Client: The target is the KfrA N-terminal DNA-binding domain-containing protein from Thiothrix, possibly just one domain of it: MTAATKHLHKRVLNLEIGDDEDPIFPAPNAPELAELHQQFMDSLGNEGDLMRRRGEFIREWAEAHEKGDDLADIERRWSSVEAEISQNRASLEECGNRSATMLSESLTKQRRELTAAKAARMHGL

The starting minibinder is: DDFLELFSDWFEDTIEEAEEIIEETKDEEAKEELLLLLKELKKVVKKMKKAKEKGGDEETLDYYVFQMHVIYFAMQQRIEEVKEEKKEEEQ

Consultant: All the structures and binding effects I describe are computed predictions, not laboratory measurements.

Client: Briefly: F73L and predicted binding?

Consultant: Impairs it. The binder's F73, in helix 3, rests against the target's E93 and G96, and with leucine there is no reliable bound pose. Glycine leaves an exposed patch of helix that a flat ring probably covers better than a branched chain. The starting design remains the reference.

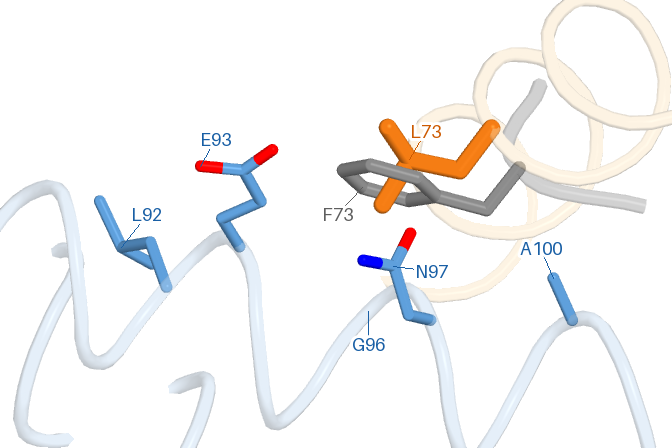
F73L beside the target's E93, G96 and N97, with the old side chain gray, the new one orange and target residues blue. Only one of the repeated predictions is pictured each time, with dashes for its possible hydrogen bonds; a bond that most other predictions lack is treated as absent in the text.

Client: Tell me whether V65M, F66R and Q67V together leave predicted binding better or worse than the reference.

Consultant: Worse. In helix 3, V65 grazes the target's L44, F66 lies against its H37, F40 and S99, and Q67 meets its F25. The variant cannot be placed with confidence. Putting a charge into the largely nonpolar site of F66 could be costly, but these mutations can't be judged separately.

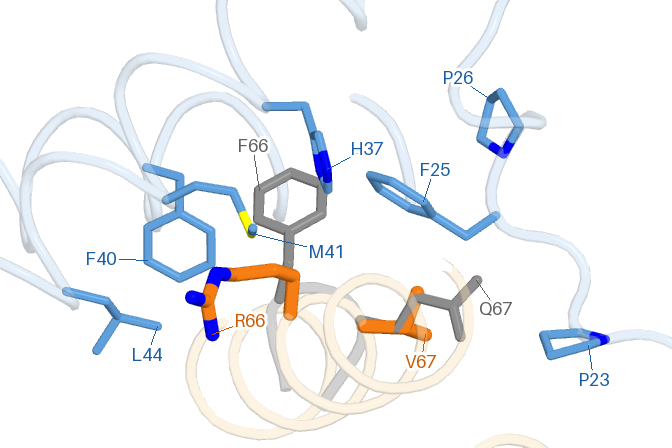
F66R and Q67V near the target's F25, H37 and F40.

Client: What's the predicted binding outcome of Q67E?

Consultant: An improvement, so this becomes the reference. Glutamate keeps glutamine's shape and its contact with the target's F25, while adding negative charge. The pose shifts: the binder's D2, F3 and L4 reach the target's M1, M41 and T5, respectively, while its K42 and K43 leave the target's I17. That rearrangement may matter, since the local contact doesn't explain the gain.

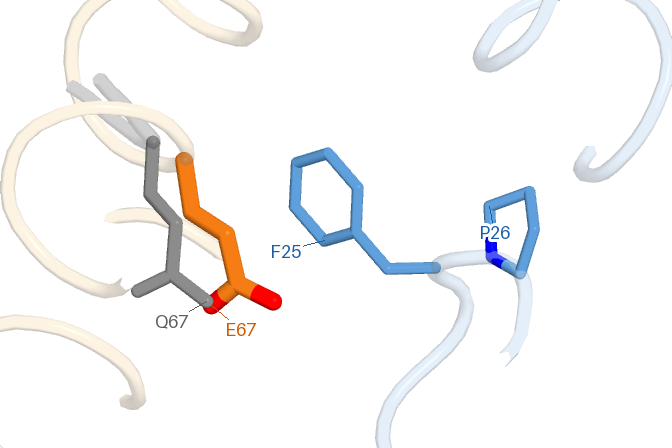
Q67E beside the target's F25 and P26.

Client: Should I expect D2K with L38I to boost binding?

Consultant: No, expect a steep decline. D2, in the binder's opening loop, touches the target's M1 and hydrogen-bonds to its T5, while L38 in helix 2 meets the target's L15. No dependable pose emerges after mutation. Either the charge reversal or isoleucine's branching near the backbone could be responsible.

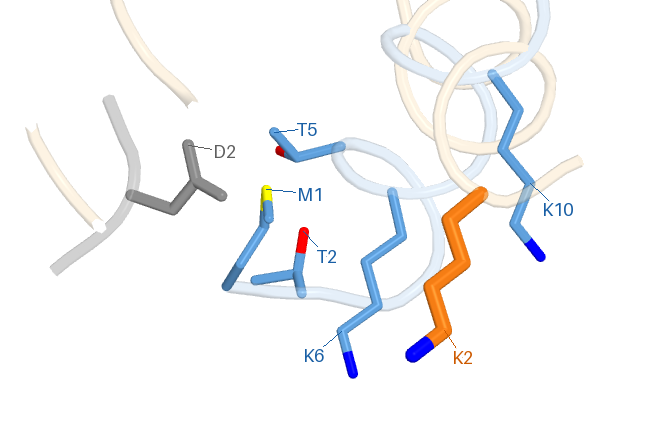
D2K near the target's M1, T5 and K6, with the variant laid onto the earlier design's pose.

Client: Briefly: E33M plus Y63T and predicted binding?

Consultant: Improves it, and both enter the reference. In helix 2, E33 hydrogen-bonds to the target's S104, whereas methionine lies against its L107, a natural nonpolar partner. In helix 3, Y63 contacts the target's P28 and H37, while the smaller threonine only brushes H37. The binder's K39 also gains a salt bridge to the target's D20. Neither mutation can take sole credit.

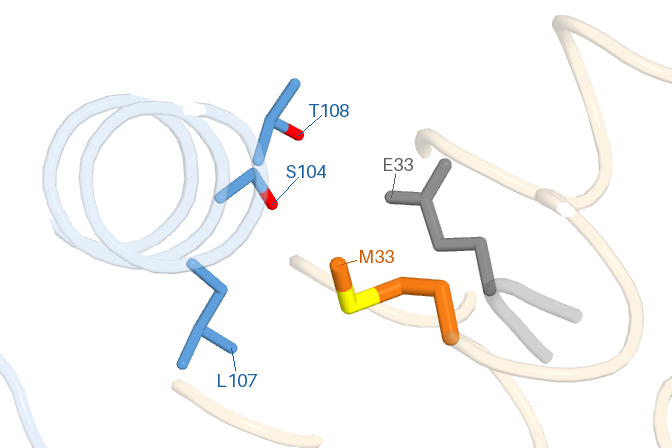
E33M beside the target's S104, L107 and T108.

Client: Tell me whether E5K, E67D and A74G leave predicted binding better or worse than the reference.

Consultant: Much worse. Binder position 5 has no lasting target contact either way, and the shortened D67 still reaches the target's F25. A74 sits against the target's A100, which glycine hardly touches. Losing that methyl group may loosen both the fit and helix 3, though the other mutations could contribute.

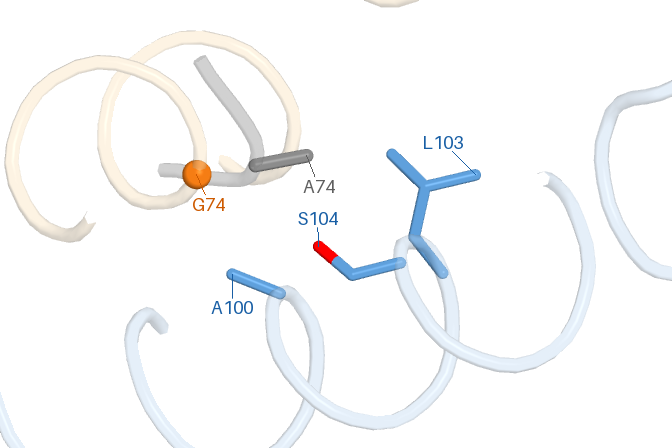
A74G near the target's A100, L103 and S104.

Client: What's the predicted binding outcome of L38Y?

Consultant: A large reduction. The binder's L38 nestles against the target's L15 and I17, but tyrosine leaves both and just skims its H9. The pose moves, and helix 1 loses contacts with the target's A4, H7 and L8. I infer that this site favors leucine's particular nonpolar shape.

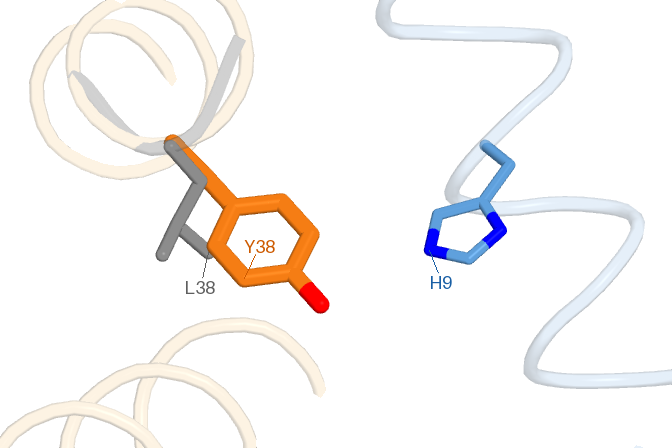
L38Y near the target's H9, with the old binder laid onto the new pose.

Client: Should I expect L4I to boost binding?

Consultant: No, expect no change. In this reference, L4 in helix 1 has no consistent partner. Isoleucine reaches the target's T5, while the binder's E40 and K43 lose the target's P23. The position seems to tolerate a similar nonpolar side chain, and the reference keeps L4.

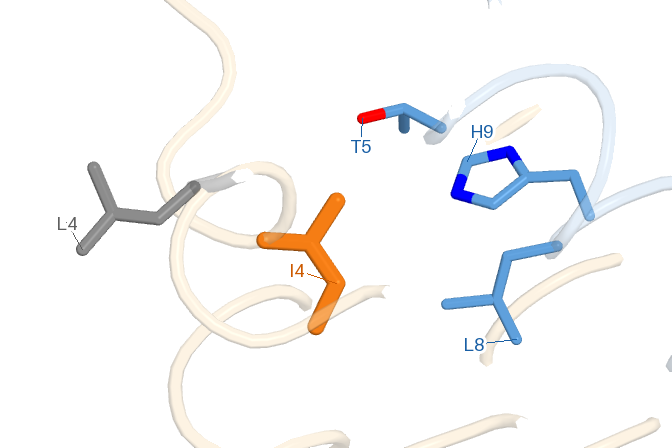
L4I near the target's T5, L8 and H9, with the old binder laid onto the new pose.

Client: Briefly: F73N and predicted binding?

Consultant: Impairs it severely. The binder's F73 now spans the target's F40, E93, G96 and N97, and asparagine retains only G96. Contacts with the target's P23 also disappear. As with leucine, a smaller side chain apparently can't replace the ring's broad surface.

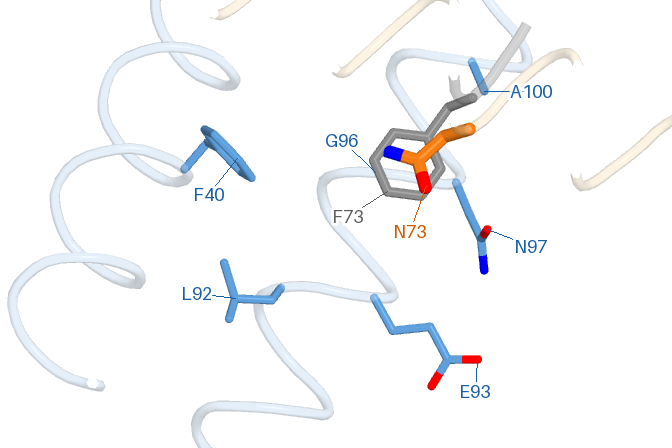
F73N among the target's F40, E93, G96 and N97.

Client: Tell me whether F3Y, K26D and L36T leave predicted binding better or worse than the reference.

Consultant: Better, and all three are carried forward. F3 in helix 1 has no stable contact, whereas tyrosine settles against the target's L44. Loop position 26 reverses charge without engaging the target, and binder position 36 keeps touching the target's L107 as threonine. The new ring contact is a plausible contributor, but it isn't isolated.

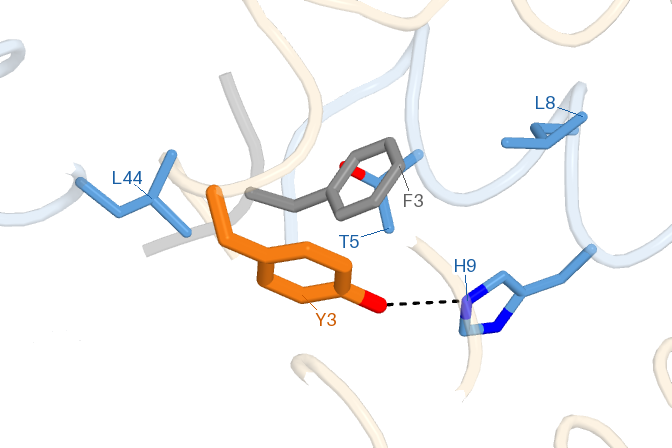
F3Y near the target's T5, L8, H9 and L44.

Client: What's the predicted binding outcome of D1N with L4F?

Consultant: No meaningful shift, so the reference stands. The binder's D1 has no regular partner, and asparagine merely grazes the target's T2. Binder position 4 now meets the target's T5 as either leucine or phenylalanine, so the extra bulk seems to add little.

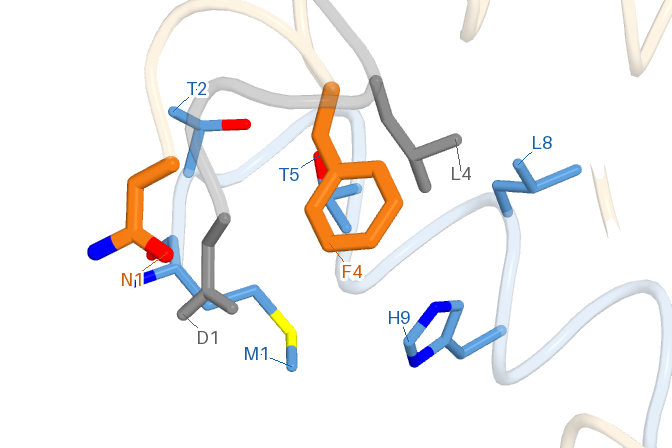
L4F and D1N near the target's M1, T2 and T5.

Client: Should I expect Y3F, K39R and F66L to boost binding?

Consultant: No, expect a decline. Binder position 3 keeps the target's L44 without its hydroxyl. K39 touches the target's G18 and forms a salt bridge with its D20; arginine trades both for I17. Leucine at 66 keeps the target's H37 and F40 and adds M41, but gives up L33, L36 and S99. The lost charge pair and the reduced reach are both reasonable suspects.

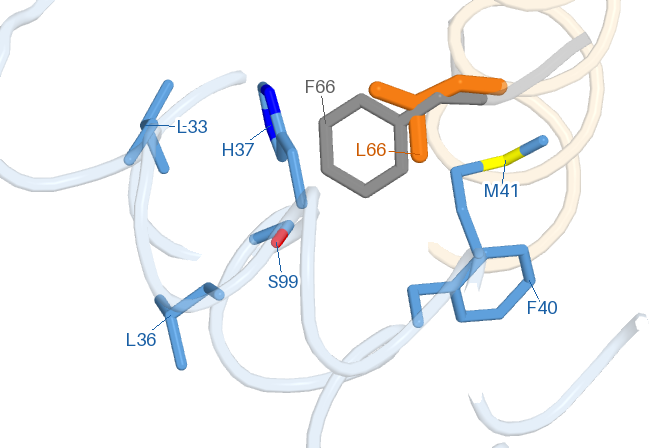
F66L among the target's L33, L36, H37, F40, M41 and S99.

Client: Briefly: L4I plus L38Q and predicted binding?

Consultant: Impairs it sharply. Binder position 4 moves from the target's T5 to H9, and glutamine at 38 loses the target's L15 without finding another partner. Contacts with the target's H7 and G18 go too. Since L4I alone looked neutral earlier, the likelier cause is replacing L38 with a polar side chain ill suited to L15.

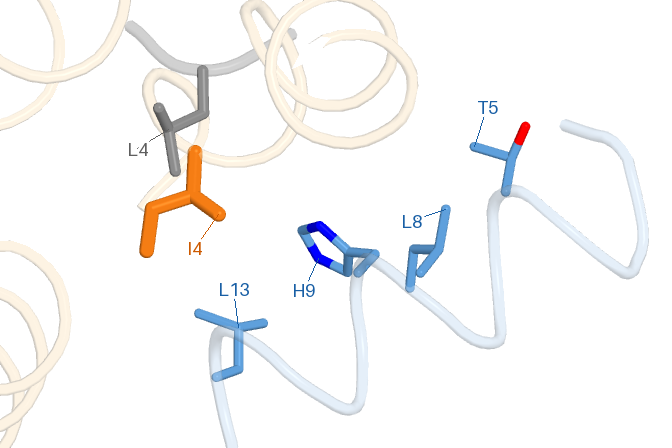
L4I near the target's T5, L8, H9 and L13.

Client: Tell me whether F73R leaves predicted binding better or worse than the reference.

Consultant: Far worse. Arginine forms a salt bridge with the target's E93 and still touches G96, but loses the ring's contacts with F40 and N97. The binder's Q77 also loses its hydrogen bond to N97. A charge pair apparently can't make up for the aromatic surface.

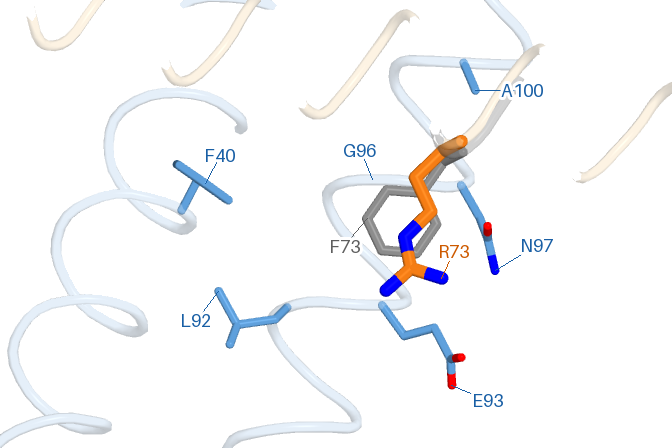
F73R among the target's F40, E93, G96 and N97.

Client: What's the predicted binding outcome of K31A?

Consultant: A reduction. Neither side chain at this helix 2 position holds a target contact. Yet the pose changes, separating the binder's K39 from the target's G18, and its V45 from the target's H9 and L13. The effect looks indirect, and the contacts don't reveal its cause.

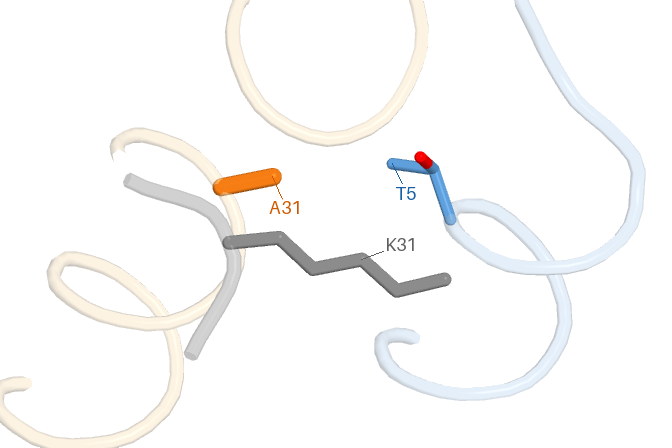
K31A with the target's T5.

Client: Should I expect D1S with K47I to boost binding?

Consultant: No, expect no change. Neither binder position engages the target consistently, before or after, which may be why removing their charges matters little. The binder's I71 loses the target's F25 at no evident cost. Neither mutation is kept.

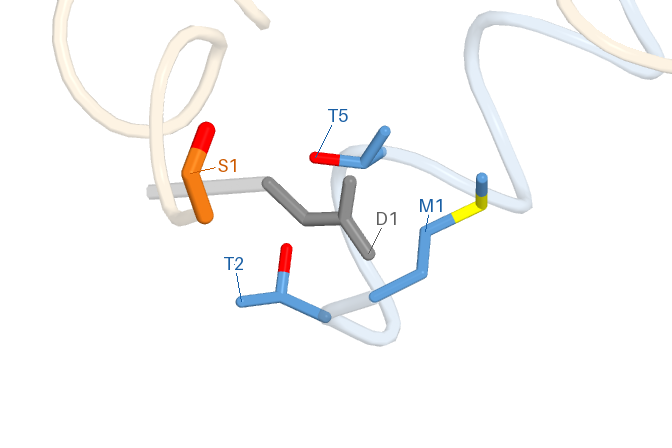
D1S near the target's M1, T2 and T5.

Client: Briefly: L4Y, F66I and M68Q and predicted binding?

Consultant: Impairs it greatly. Binder position 4 stays on the target's T5, and position 68 in helix 3 remains marginal, grazing its H9 but no longer L8. Isoleucine at 66 contacts only the target's H37 and M41, abandoning L33, L36, F40 and S99. That loss fits the other declines involving F66, although none changes it alone.

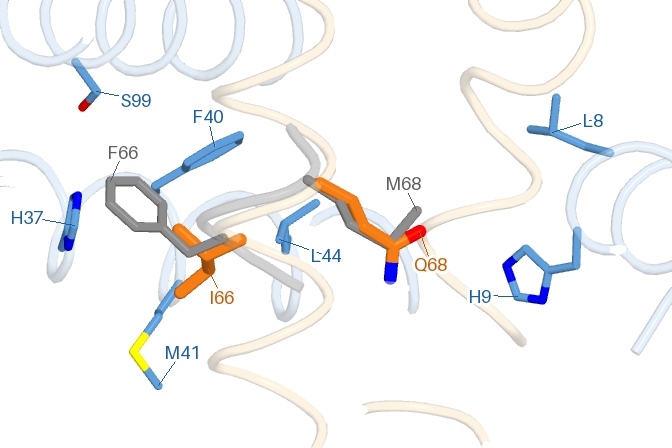
F66I and M68Q near the target's L8, H9, H37, F40 and M41.

Client: Tell me whether V65F leaves predicted binding better or worse than the reference.

Consultant: Better, so it is kept. The binder's V65 touches the target's M41, whereas phenylalanine lies against its F40 and L44. The larger ring probably fills this nonpolar patch more fully. The binder's D2, Y3 and D62 also gain contacts with the target's M51, E47 and L44, respectively.

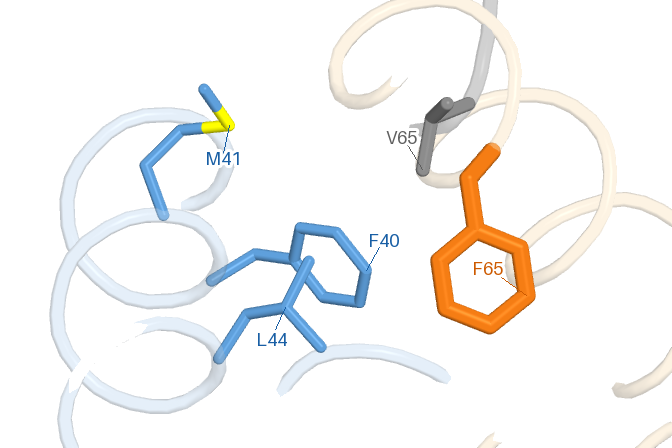
V65F beside the target's F40, M41 and L44.

Client: Which design comes out best overall?

Consultant: That last variant, which carries F3Y, K26D, E33M, L36T, Y63T, V65F and Q67E. It has a confidently modelled interface and is predicted to bind far better than the start. Its sequence is: DDYLELFSDWFEDTIEEAEEIIEETDDEEAKEMLLTLLKELKKVVKKMKKAKEKGGDEETLDTYFFEMHVIYFAMQQRIEEVKEEKKEEEQ

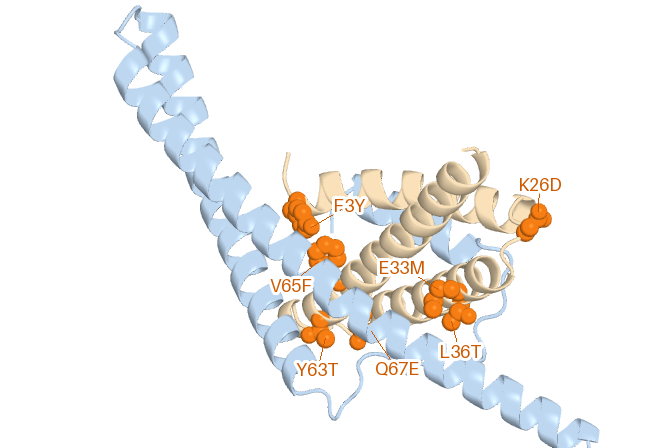
The final complex, with the target pale blue, the binder pale orange and side chains that differ from the start as orange spheres.

Client: So what does this target want from a binder?

Consultant: The predictions favor an aromatic face on helix 3: F73 over the target's E93, G96 and N97, F65 against its F40 and L44, and F66 among its L33, L36, H37 and F40. They also prefer glutamate to glutamine at 67, beside the target's F25. The evidence is most direct for positions 65, 67 and 73, each changed alone.

On helix 2, they favor leucine at 38 against the target's L15. M33 and T36 beside the target's L107, along with Y3 and T63 elsewhere, are supported only in combination. In the final model, the binder's E12, E19, K46 and Q77 add polar links to the target's H7, R11, D19 and N97, respectively, though none is varied here.

Positions 1, 4 and 47 appear tolerant. The predictions argue against replacing F73 or L38 and, less directly, against shrinking F66 or A74. They also favor keeping K31, which shows that a residue can matter to modelled binding without a steady contact of its own.